Engineer: A tryptophan is the only aromatic residue in this site on the target, a transcription factor TFIIB cyclin-like domain-containing protein from apple, Malus domestica. The binder is a nanobody.

Target sequence: MVKVLKEELELGSKATDAGDLWRRYCSNLGMNSIQDRRAVEETLKNLVKLDIRRSPTSVVAAVLYMIVKLASNGKTVEDVQQETGAAVGTIKSTYKEIYLYSSTIIPNWYCKYLEDLKKLNSH

Starting nanobody: QVQLVESGGGLVQAGDSLTLSCAASGRTFSIGRMGWFRQHPGKEREFVASITRWVDVTYYADSVKGRFTISRDDVKNMVYLQMNSLKPEDTAVYYCAARGWFTRRLGPEDFDYWGQGTQVTVSS

Predicted structure:
């Protein structure tokens, strides 16, 4: 009974960002495409498999910062701090740690997607 | 700073199902992973299942795969353990546990917060 009700509530709330903080952060950081949100989610899932001894807020903020930099959408580390509450120093140090795994954690399809967007904008 | 309260334990027959619940309160925003451990009489606590809070990544002990399912409700700060096809070997005190840092380590020494435990007894 409790499990069924929970699943129905989650299904009923899928049109809002209220249940997942990182999704709200994505929206407020200008990551409006499904591709951006999927890239954040997949990067986080890949990171869970590594032995990263950082708080979840720090890891999420560093991933958001990484994707913002890849997408070149004009957002700064200070914008990420404002949305997530993680301190700039913490974001940068966590980013440096996870950057070593960037080829493993960032989906290849997302890099291709960004490359295609650049071609469209440069024509 | 985080309190965990388990519920749903009891006495059941082999083959029955039970759902355990764990309510988290306090600074729950900092929780990165929640899970369940169990302790058989005279033995150390062993891992049962865990789920990450920010994405859905689950892990199960081999002894419970296919029978137990962990799930979460981040809005209510709840974690559930659905236990199906229970066996007498599942008899134990079940503990909810939580951790504030983001890692795949699943030993009891890697969890920071613990509930009081709830008894599950499966008779043959």
């Amino acid at each position: 009974m409790v499990k069924v009700l929970k699943e129905e509530l989650e299904l009923g709330s899928k049109a809002t960002d209220a249940g997942d903080l990182w999704r709200r952060y994505c929206s407020n950081l200008g990551m409006n495409s499904i591709q951006d949100r999927r890239a954040v989610e997949e990067t986080l899932k890949n990171l869970v498999k590594l032995d990263i001894r950082r708080s979840p807020t720090s890891v999420v903020a560093a991933v958001l910062y990484m994707i913002v930099k890849l997408a070149s959408n004009g957002k700064t580390v200070e914008d990420v701090q404002q949305e997530t509450g993680a301190a700039v120093g913490t974001i940068k140090s966590t980013y440096k740690e996870i950057y070593l795994y960037s080829s493993t954690i960032i989906p290849n399809w997302y890099c291709k997607y960004l490359e295609d967007l650049k071609k469209l904008n440069s024509h | 700073q985080v309190q965990l309260v388990e519920s749903g334990g009891g006495l059941v027959q082999a083959g029955d199902s039970l759902t355990l619940s764990c309510a988290a309160s306090g600074r729950t925003f900092s929780i990165g992973r929640m899970g369940w451990f169990r302790q058989h009489p005279g033995k150390e606590r062993e891992f049962v299942a865990s789920i990450t809070r920010w994405v859905d990544v689950t892990y199960y002990a081999d002894s419970v795969k296919g029978r137990f399912t962990i799930s979460r409700d981040d809005v209510k700060n709840m974690v559930y353990l659905q236990m199906n096809s229970l066996k007498p070997e599942d008899t134990a005190v079940y503990y909810c546990a939580a951790r504030g840092w983001f890692t795949r380590r699943l030993g009891p020494e890697d969890f920071d917060y613990w509930g009081q435990g709830t008894q599950v007894t499966v008779s043959s």

How do they meet?

Analyst: All structures and outcomes here are computed from modeled complexes, not measured. Numbering runs sequentially along each chain, without an antibody scheme. The nanobody's W54, in CDR2, hydrogen-bonds through the backbone to that tryptophan, target W22, and rests against target L21, P56 and V60. Its CDR3 meets a helix and the following loop, around target L47 to R54.

Engineer: With that design as the parent sequence, what does R104Y/R105W do in CDR3?

Analyst: It underperforms in silico. In the parent, R104 lies against target K49, while R105 forms a salt bridge with target D51. The variant has no reliable pose, so whether aromatic bulk or lost charge matters is unclear.

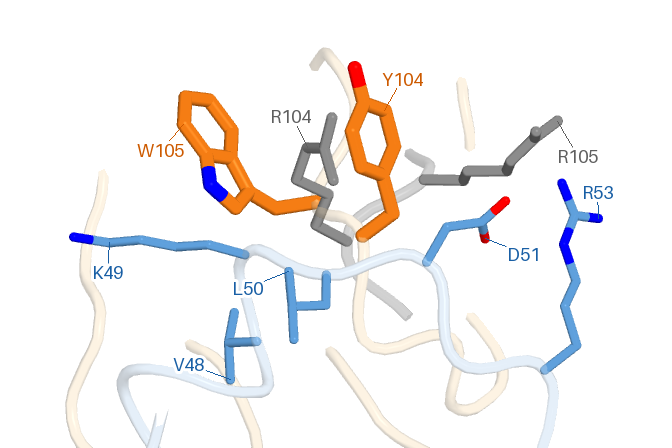
R104Y/R105W near target K49, D51 and R53, with old side chains gray, new ones orange and target residues blue. The close-ups each come from a single predicted structure, whose polar contacts are dashed; the discussion ignores those that don't recur across predictions.

Engineer: And G32F/W101L/R105S?

Analyst: It is predicted to bind more weakly. The replacements add a ring where CDR1 grazes target P56, shrink the side chain against target R53, and remove the arginine paired with target D51. The model cannot place this variant confidently, and no single replacement can be blamed.

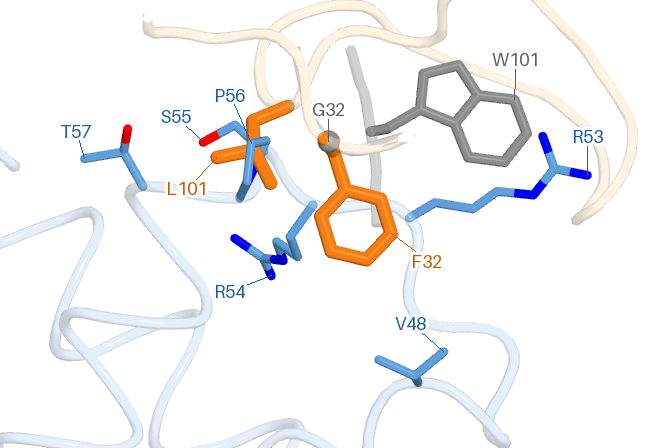
W101L and G32F near target R53 and P56, with the variant laid onto the earlier design's pose.

Engineer: What about F102T alone?

Analyst: That is predicted to be harmful. The binder's F102 covers target L47, V48, P56 and V59. Threonine is probably too small and polar for this hydrophobic patch, though the variant's pose is too uncertain to show it.

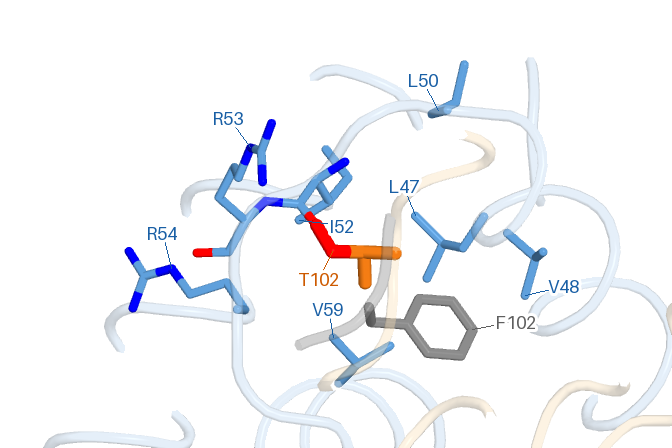
F102T beside target L47, V48 and V59.

Engineer: How does R104G fare?

Analyst: It outperforms the parent by a wide margin in silico. Arginine lay against target K49, itself positive, whereas glycine makes backbone hydrogen bonds with target V48 and L50. Losing the side chain seems to let the two backbones meet, even though binder R105 gives up its salt bridge with target D51. This variant becomes the parent sequence.

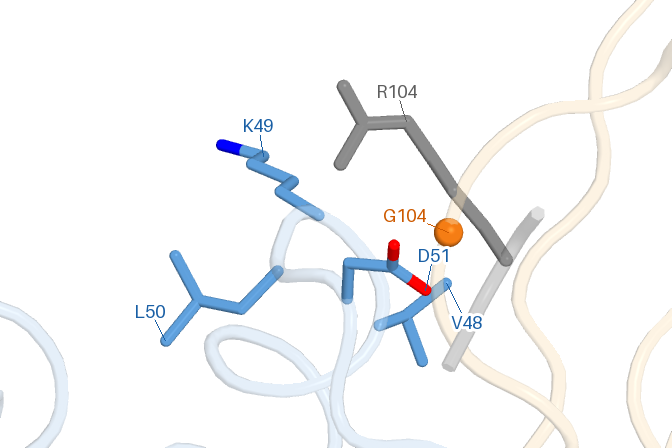
R104G beside target V48, K49 and L50.

Engineer: What happens with T52P in CDR2?

Analyst: Much weaker binding is predicted. The binder's T52 touches target V48, and with proline no dependable pose emerges. Proline restricts the backbone and lacks an amide hydrogen, so it may distort the loop.

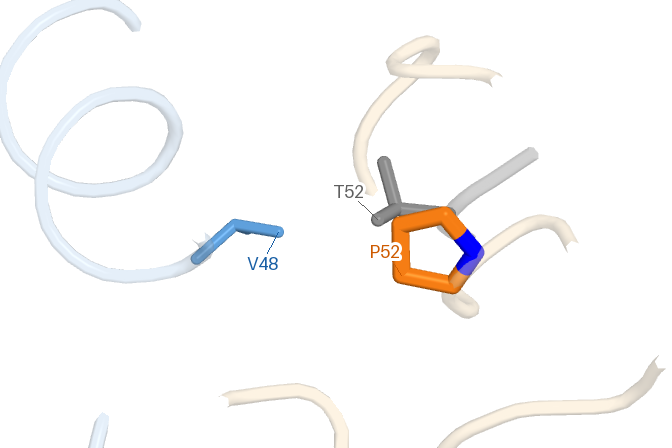
T52P beside target V48.

Engineer: And F29L/F102W/T103G?

Analyst: This variant is predicted to bind more tightly. At 102, tryptophan keeps phenylalanine's contacts with target V48, P56 and V59, extends to L44, L47 and V60, and hydrogen-bonds to the L44 backbone. Its own backbone pairs with target I52 and R54. G103 trades threonine's contacts for a backbone bond with target I52, while L29 in CDR1 adds target L11 and A18 to L21. Binder G104 loses its bond to target V48.

Fuller coverage of the hydrophobic patch plausibly helps, but the replacements share the credit, and all carry forward into the parent sequence.

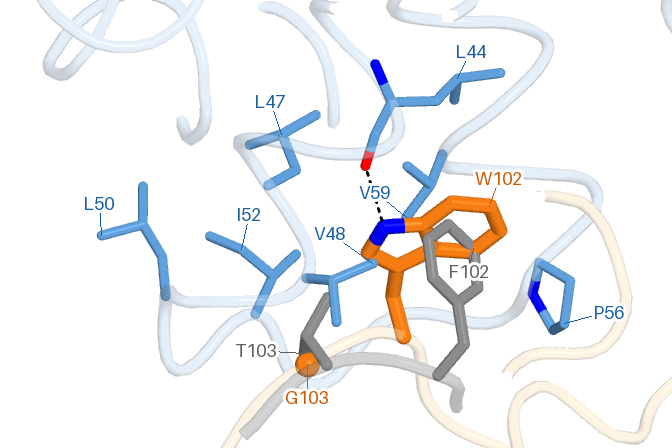
F102W and T103G among target L44, L47, V48, I52 and V59.

Engineer: What does V55G/D110K do?

Analyst: It underperforms badly in silico. The binder's V55 sits against target L44 and K45, while D110 in CDR3 only brushes target R53. Glycine removes a nonpolar contact and lysine puts a positive charge near an arginine. Either could hurt, and there is no trustworthy pose to tell them apart.

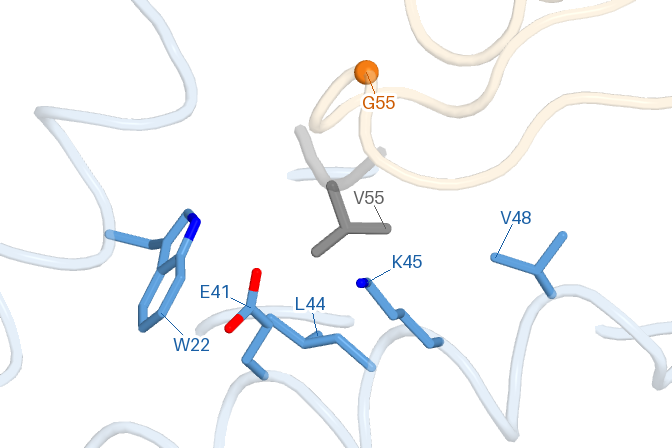
V55G near target L44 and K45, with the variant laid onto the earlier design's pose.

Engineer: And G103N by itself?

Analyst: It is predicted to be harmful. Asparagine touches target D51 and I52, but glycine's backbone bond to I52 disappears, as does the bond from binder W102 to target L44. A side chain here apparently disturbs how CDR3 sits.

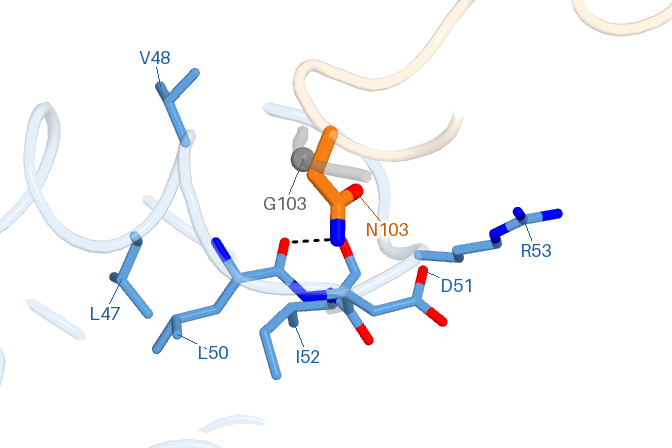
G103N beside target D51 and I52.

Engineer: How about V55S/D56S in CDR2?

Analyst: The pair is predicted to bind far more weakly, and its placement is uncertain. Binder D56 hardly reaches target K45, whereas V55 contacts both L44 and K45. Serine, like glycine earlier, offers little nonpolar surface at 55, which suggests valine matters, though neither variant isolates it.

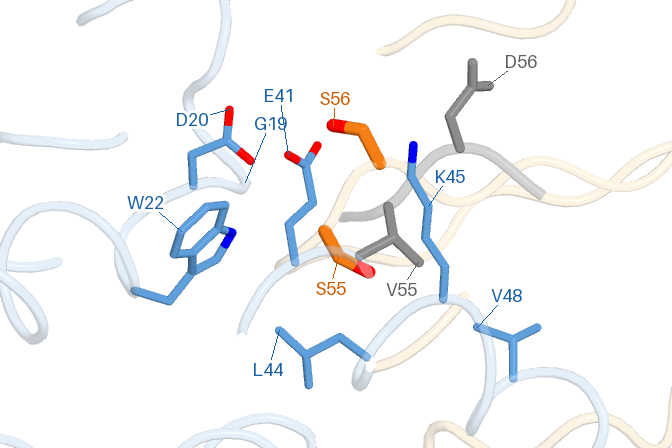
V55S/D56S near target L44 and K45.

Engineer: What comes of G32S/R99S?

Analyst: It is predicted to be helpful and becomes the parent sequence. Glycine at 32 skims target P56, and serine skims target S55 as well. Neither residue at 99, in CDR3, has a lasting target contact. Binder W102 gains contact with target I52, but these small shifts do not really explain the improvement.

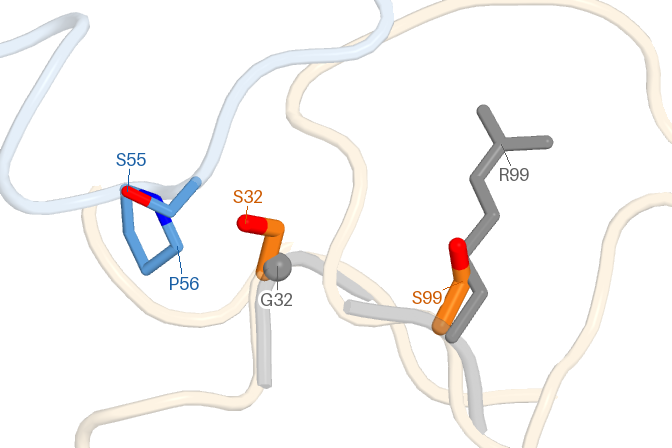
G32S/R99S with target S55 and P56.

Engineer: And L29W/W54M/G103M?

Analyst: In silico, it underperforms heavily. Binder L29, which in this parent lies against target T16 and A18, becomes a tryptophan that only grazes target P56. M54 keeps the backbone bond but loses the ring's contacts with target L21 and W22. M103 forfeits the backbone bond to target I52, and binder W102 loses target V60. Any of these losses could contribute.

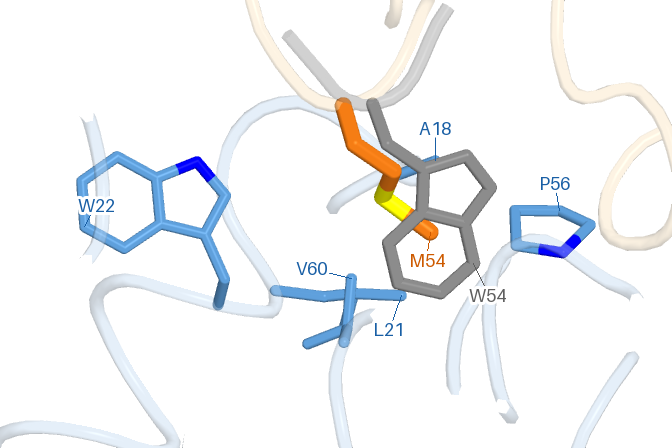
W54M among target A18, L21, W22, P56 and V60.

Engineer: What about T52V/G103E?

Analyst: Predicted binding is much weaker. Valine touches target V48 just as threonine does. E103 forms a salt bridge with target R53, but approaches the negative target D51 and loses the backbone bond to I52. Binder W102 also slips off target I52 and V60. New charge pairs, including binder R72 with target D17, apparently cannot compensate.

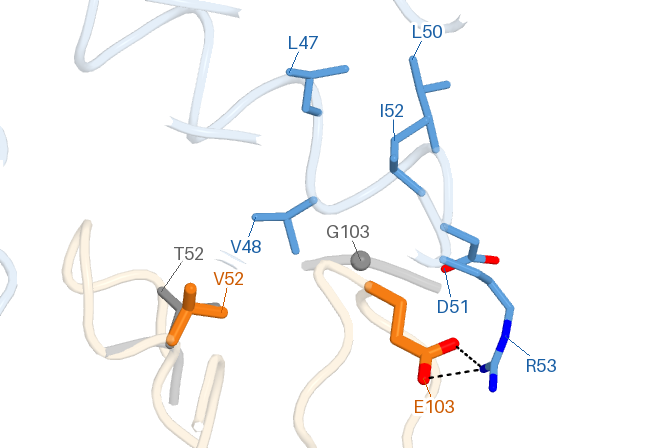
G103E and T52V near target V48, D51, I52 and R53.

Engineer: How does W54Y/W101L/W102F compare?

Analyst: It is predicted to be very harmful. Y54 loses side-chain contact with target L21, W22 and V60. F102 loses target I52 and V60 and, lacking a ring NH, the hydrogen bond to target L44. L101 still meets target R53. The smaller rings probably cover too little surface, although the replacements are not separated.

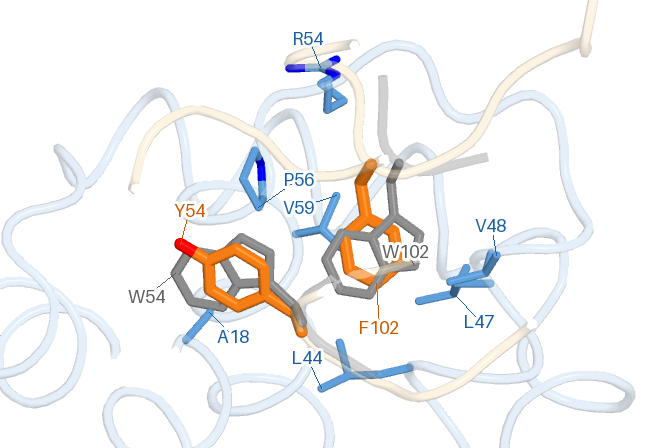
W102F and W54Y near target A18, L44, V48, P56 and V59.

Engineer: And Y59W/W101K?

Analyst: That is predicted to be harmless, with no real gain, so the parent sequence stays. In CDR2, W59 rests on target V48, which tyrosine only brushed. K101 contacts target R53 as tryptophan did, despite the like charge. Position 101 seems tolerant, unless the two effects cancel.

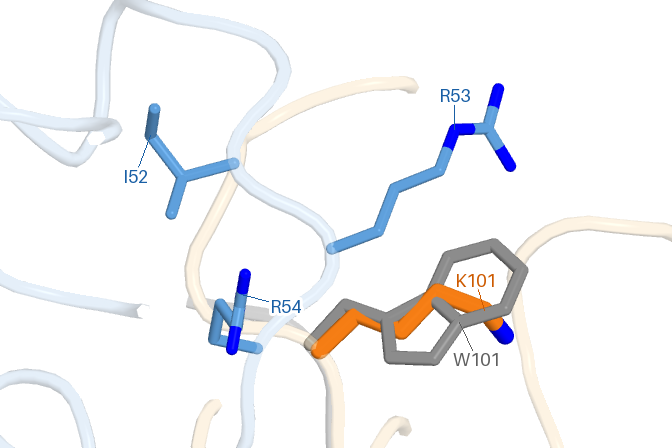
W101K beside target I52, R53 and R54.

Engineer: What does I31M/W54F/G103P do?

Analyst: It greatly underperforms the parent in silico. Position 31 in CDR1 remains at the fringe of target P56. F54 loses side-chain contact with target L21 and W22. P103 touches target V48, but the backbone bonds from binder 103 to target I52 and binder 104 to target L50 vanish. Both a smaller ring and a stiffer CDR3 are plausible causes.

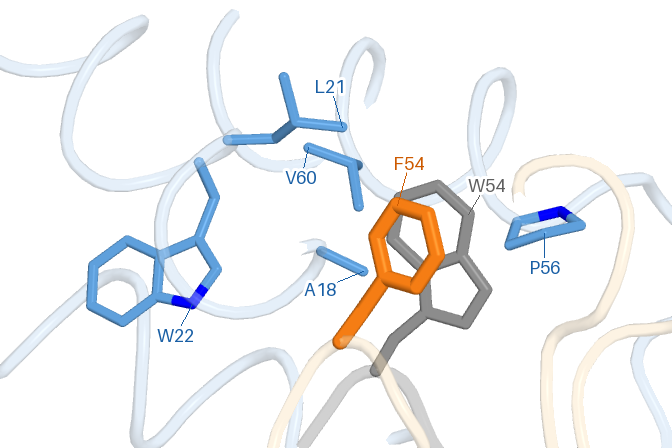
W54F among target A18, L21, W22, P56 and V60.

Engineer: How about V57D in CDR2?

Analyst: Weaker binding is predicted. Valine lies against target K45 and V48, while aspartate only just reaches K45 and K49, forming no salt bridge. Binder D56 gains a backbone hydrogen bond to target K45, but W102 loses target I52. Nonpolar contact seems worth more here than an opposite charge near the lysines.

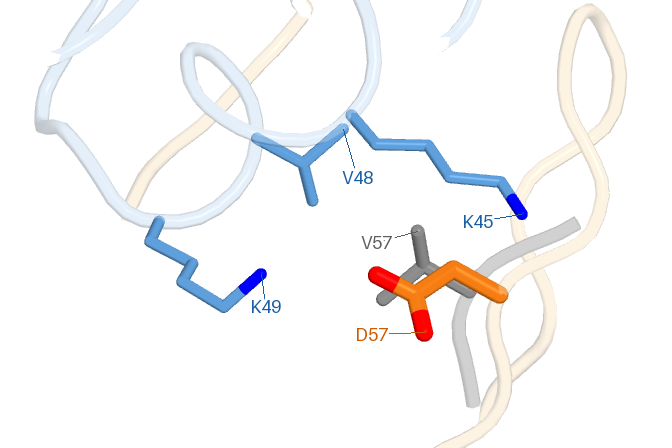
V57D beside target K45, V48 and K49.

Engineer: And R53K/W54I/G104D?

Analyst: The combination is predicted to be highly harmful. The binder's R53 hydrogen-bonds to the target T16 backbone, which lysine fails to do. I54 loses target A18 and L21 and the backbone bond to W22. D104 bonds to target V48 instead of L50 and brings its charge near target D51, while binder G103 loses its bond to target I52. Both loops are disturbed, so the cause cannot be narrowed down.

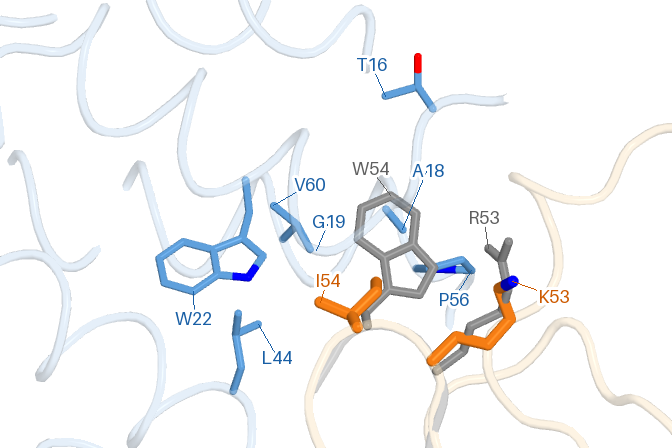
W54I and R53K near target T16, A18, W22, P56 and V60.

Engineer: What about G103K?

Analyst: It underperforms in silico. Lysine forms a salt bridge with target D51, but sits close to the positive target R53 and gives up the backbone bond to I52. As with glutamate, pairing with one charged neighbor means approaching the other, and the lost backbone bond probably adds to the cost.

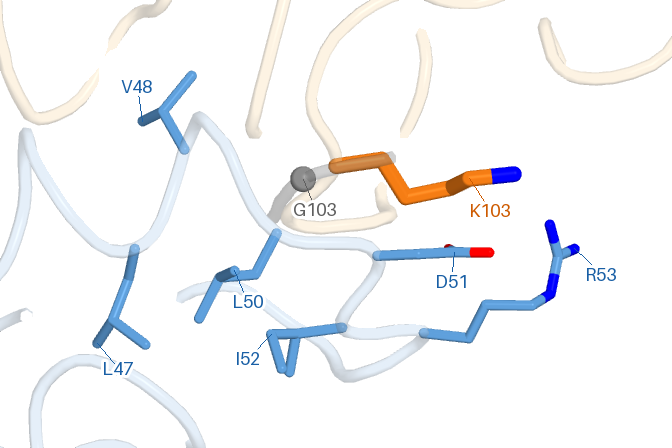
G103K beside target D51, I52 and R53.

Engineer: Which design comes out best overall?

Analyst: The one carrying F29L/G32S/R99S/F102W/T103G/R104G. It has a confidently modeled interface and is predicted to bind far more tightly than the start.

Final sequence: QVQLVESGGGLVQAGDSLTLSCAASGRTLSISRMGWFRQHPGKEREFVASITRWVDVTYYADSVKGRFTISRDDVKNMVYLQMNSLKPEDTAVYYCAASGWWGGRLGPEDFDYWGQGTQVTVSS

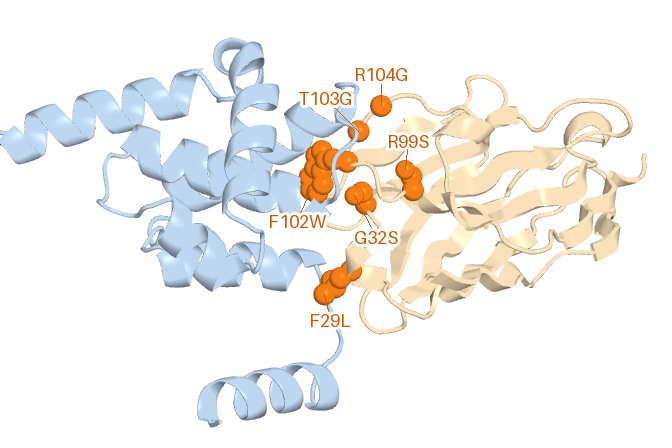
The whole final complex, with the target pale blue, the binder pale orange and side chains that differ from the start as orange spheres.

Engineer: So what does this target want from a binder?

Analyst: The predictions favor two large aromatic side chains on its hydrophobic surface. Binder W54 covers target A18, L21, W22, P56 and V60, while binder W102 reaches from target L44 through I52 to V60. Every variant that shrinks either does worse, though usually alongside other replacements.

They also favor glycines at binder 103 and 104, whose backbones bond to target I52 and L50. Compact, uncharged side chains suit the helix face bearing target L44, K45 and V48, as with binder T52, V55 and V57. Binder L29 and R53 add support near target T16, S32 and S99 appear helpful as a pair for unclear reasons, and 59 and 101 seem to allow some variation.

The things to avoid, by these predictions, are proline at binder 52, aspartate at 57, probably glycine or serine at 55, and trading the CDR3 backbone bonds for salt bridges with target D51 or R53.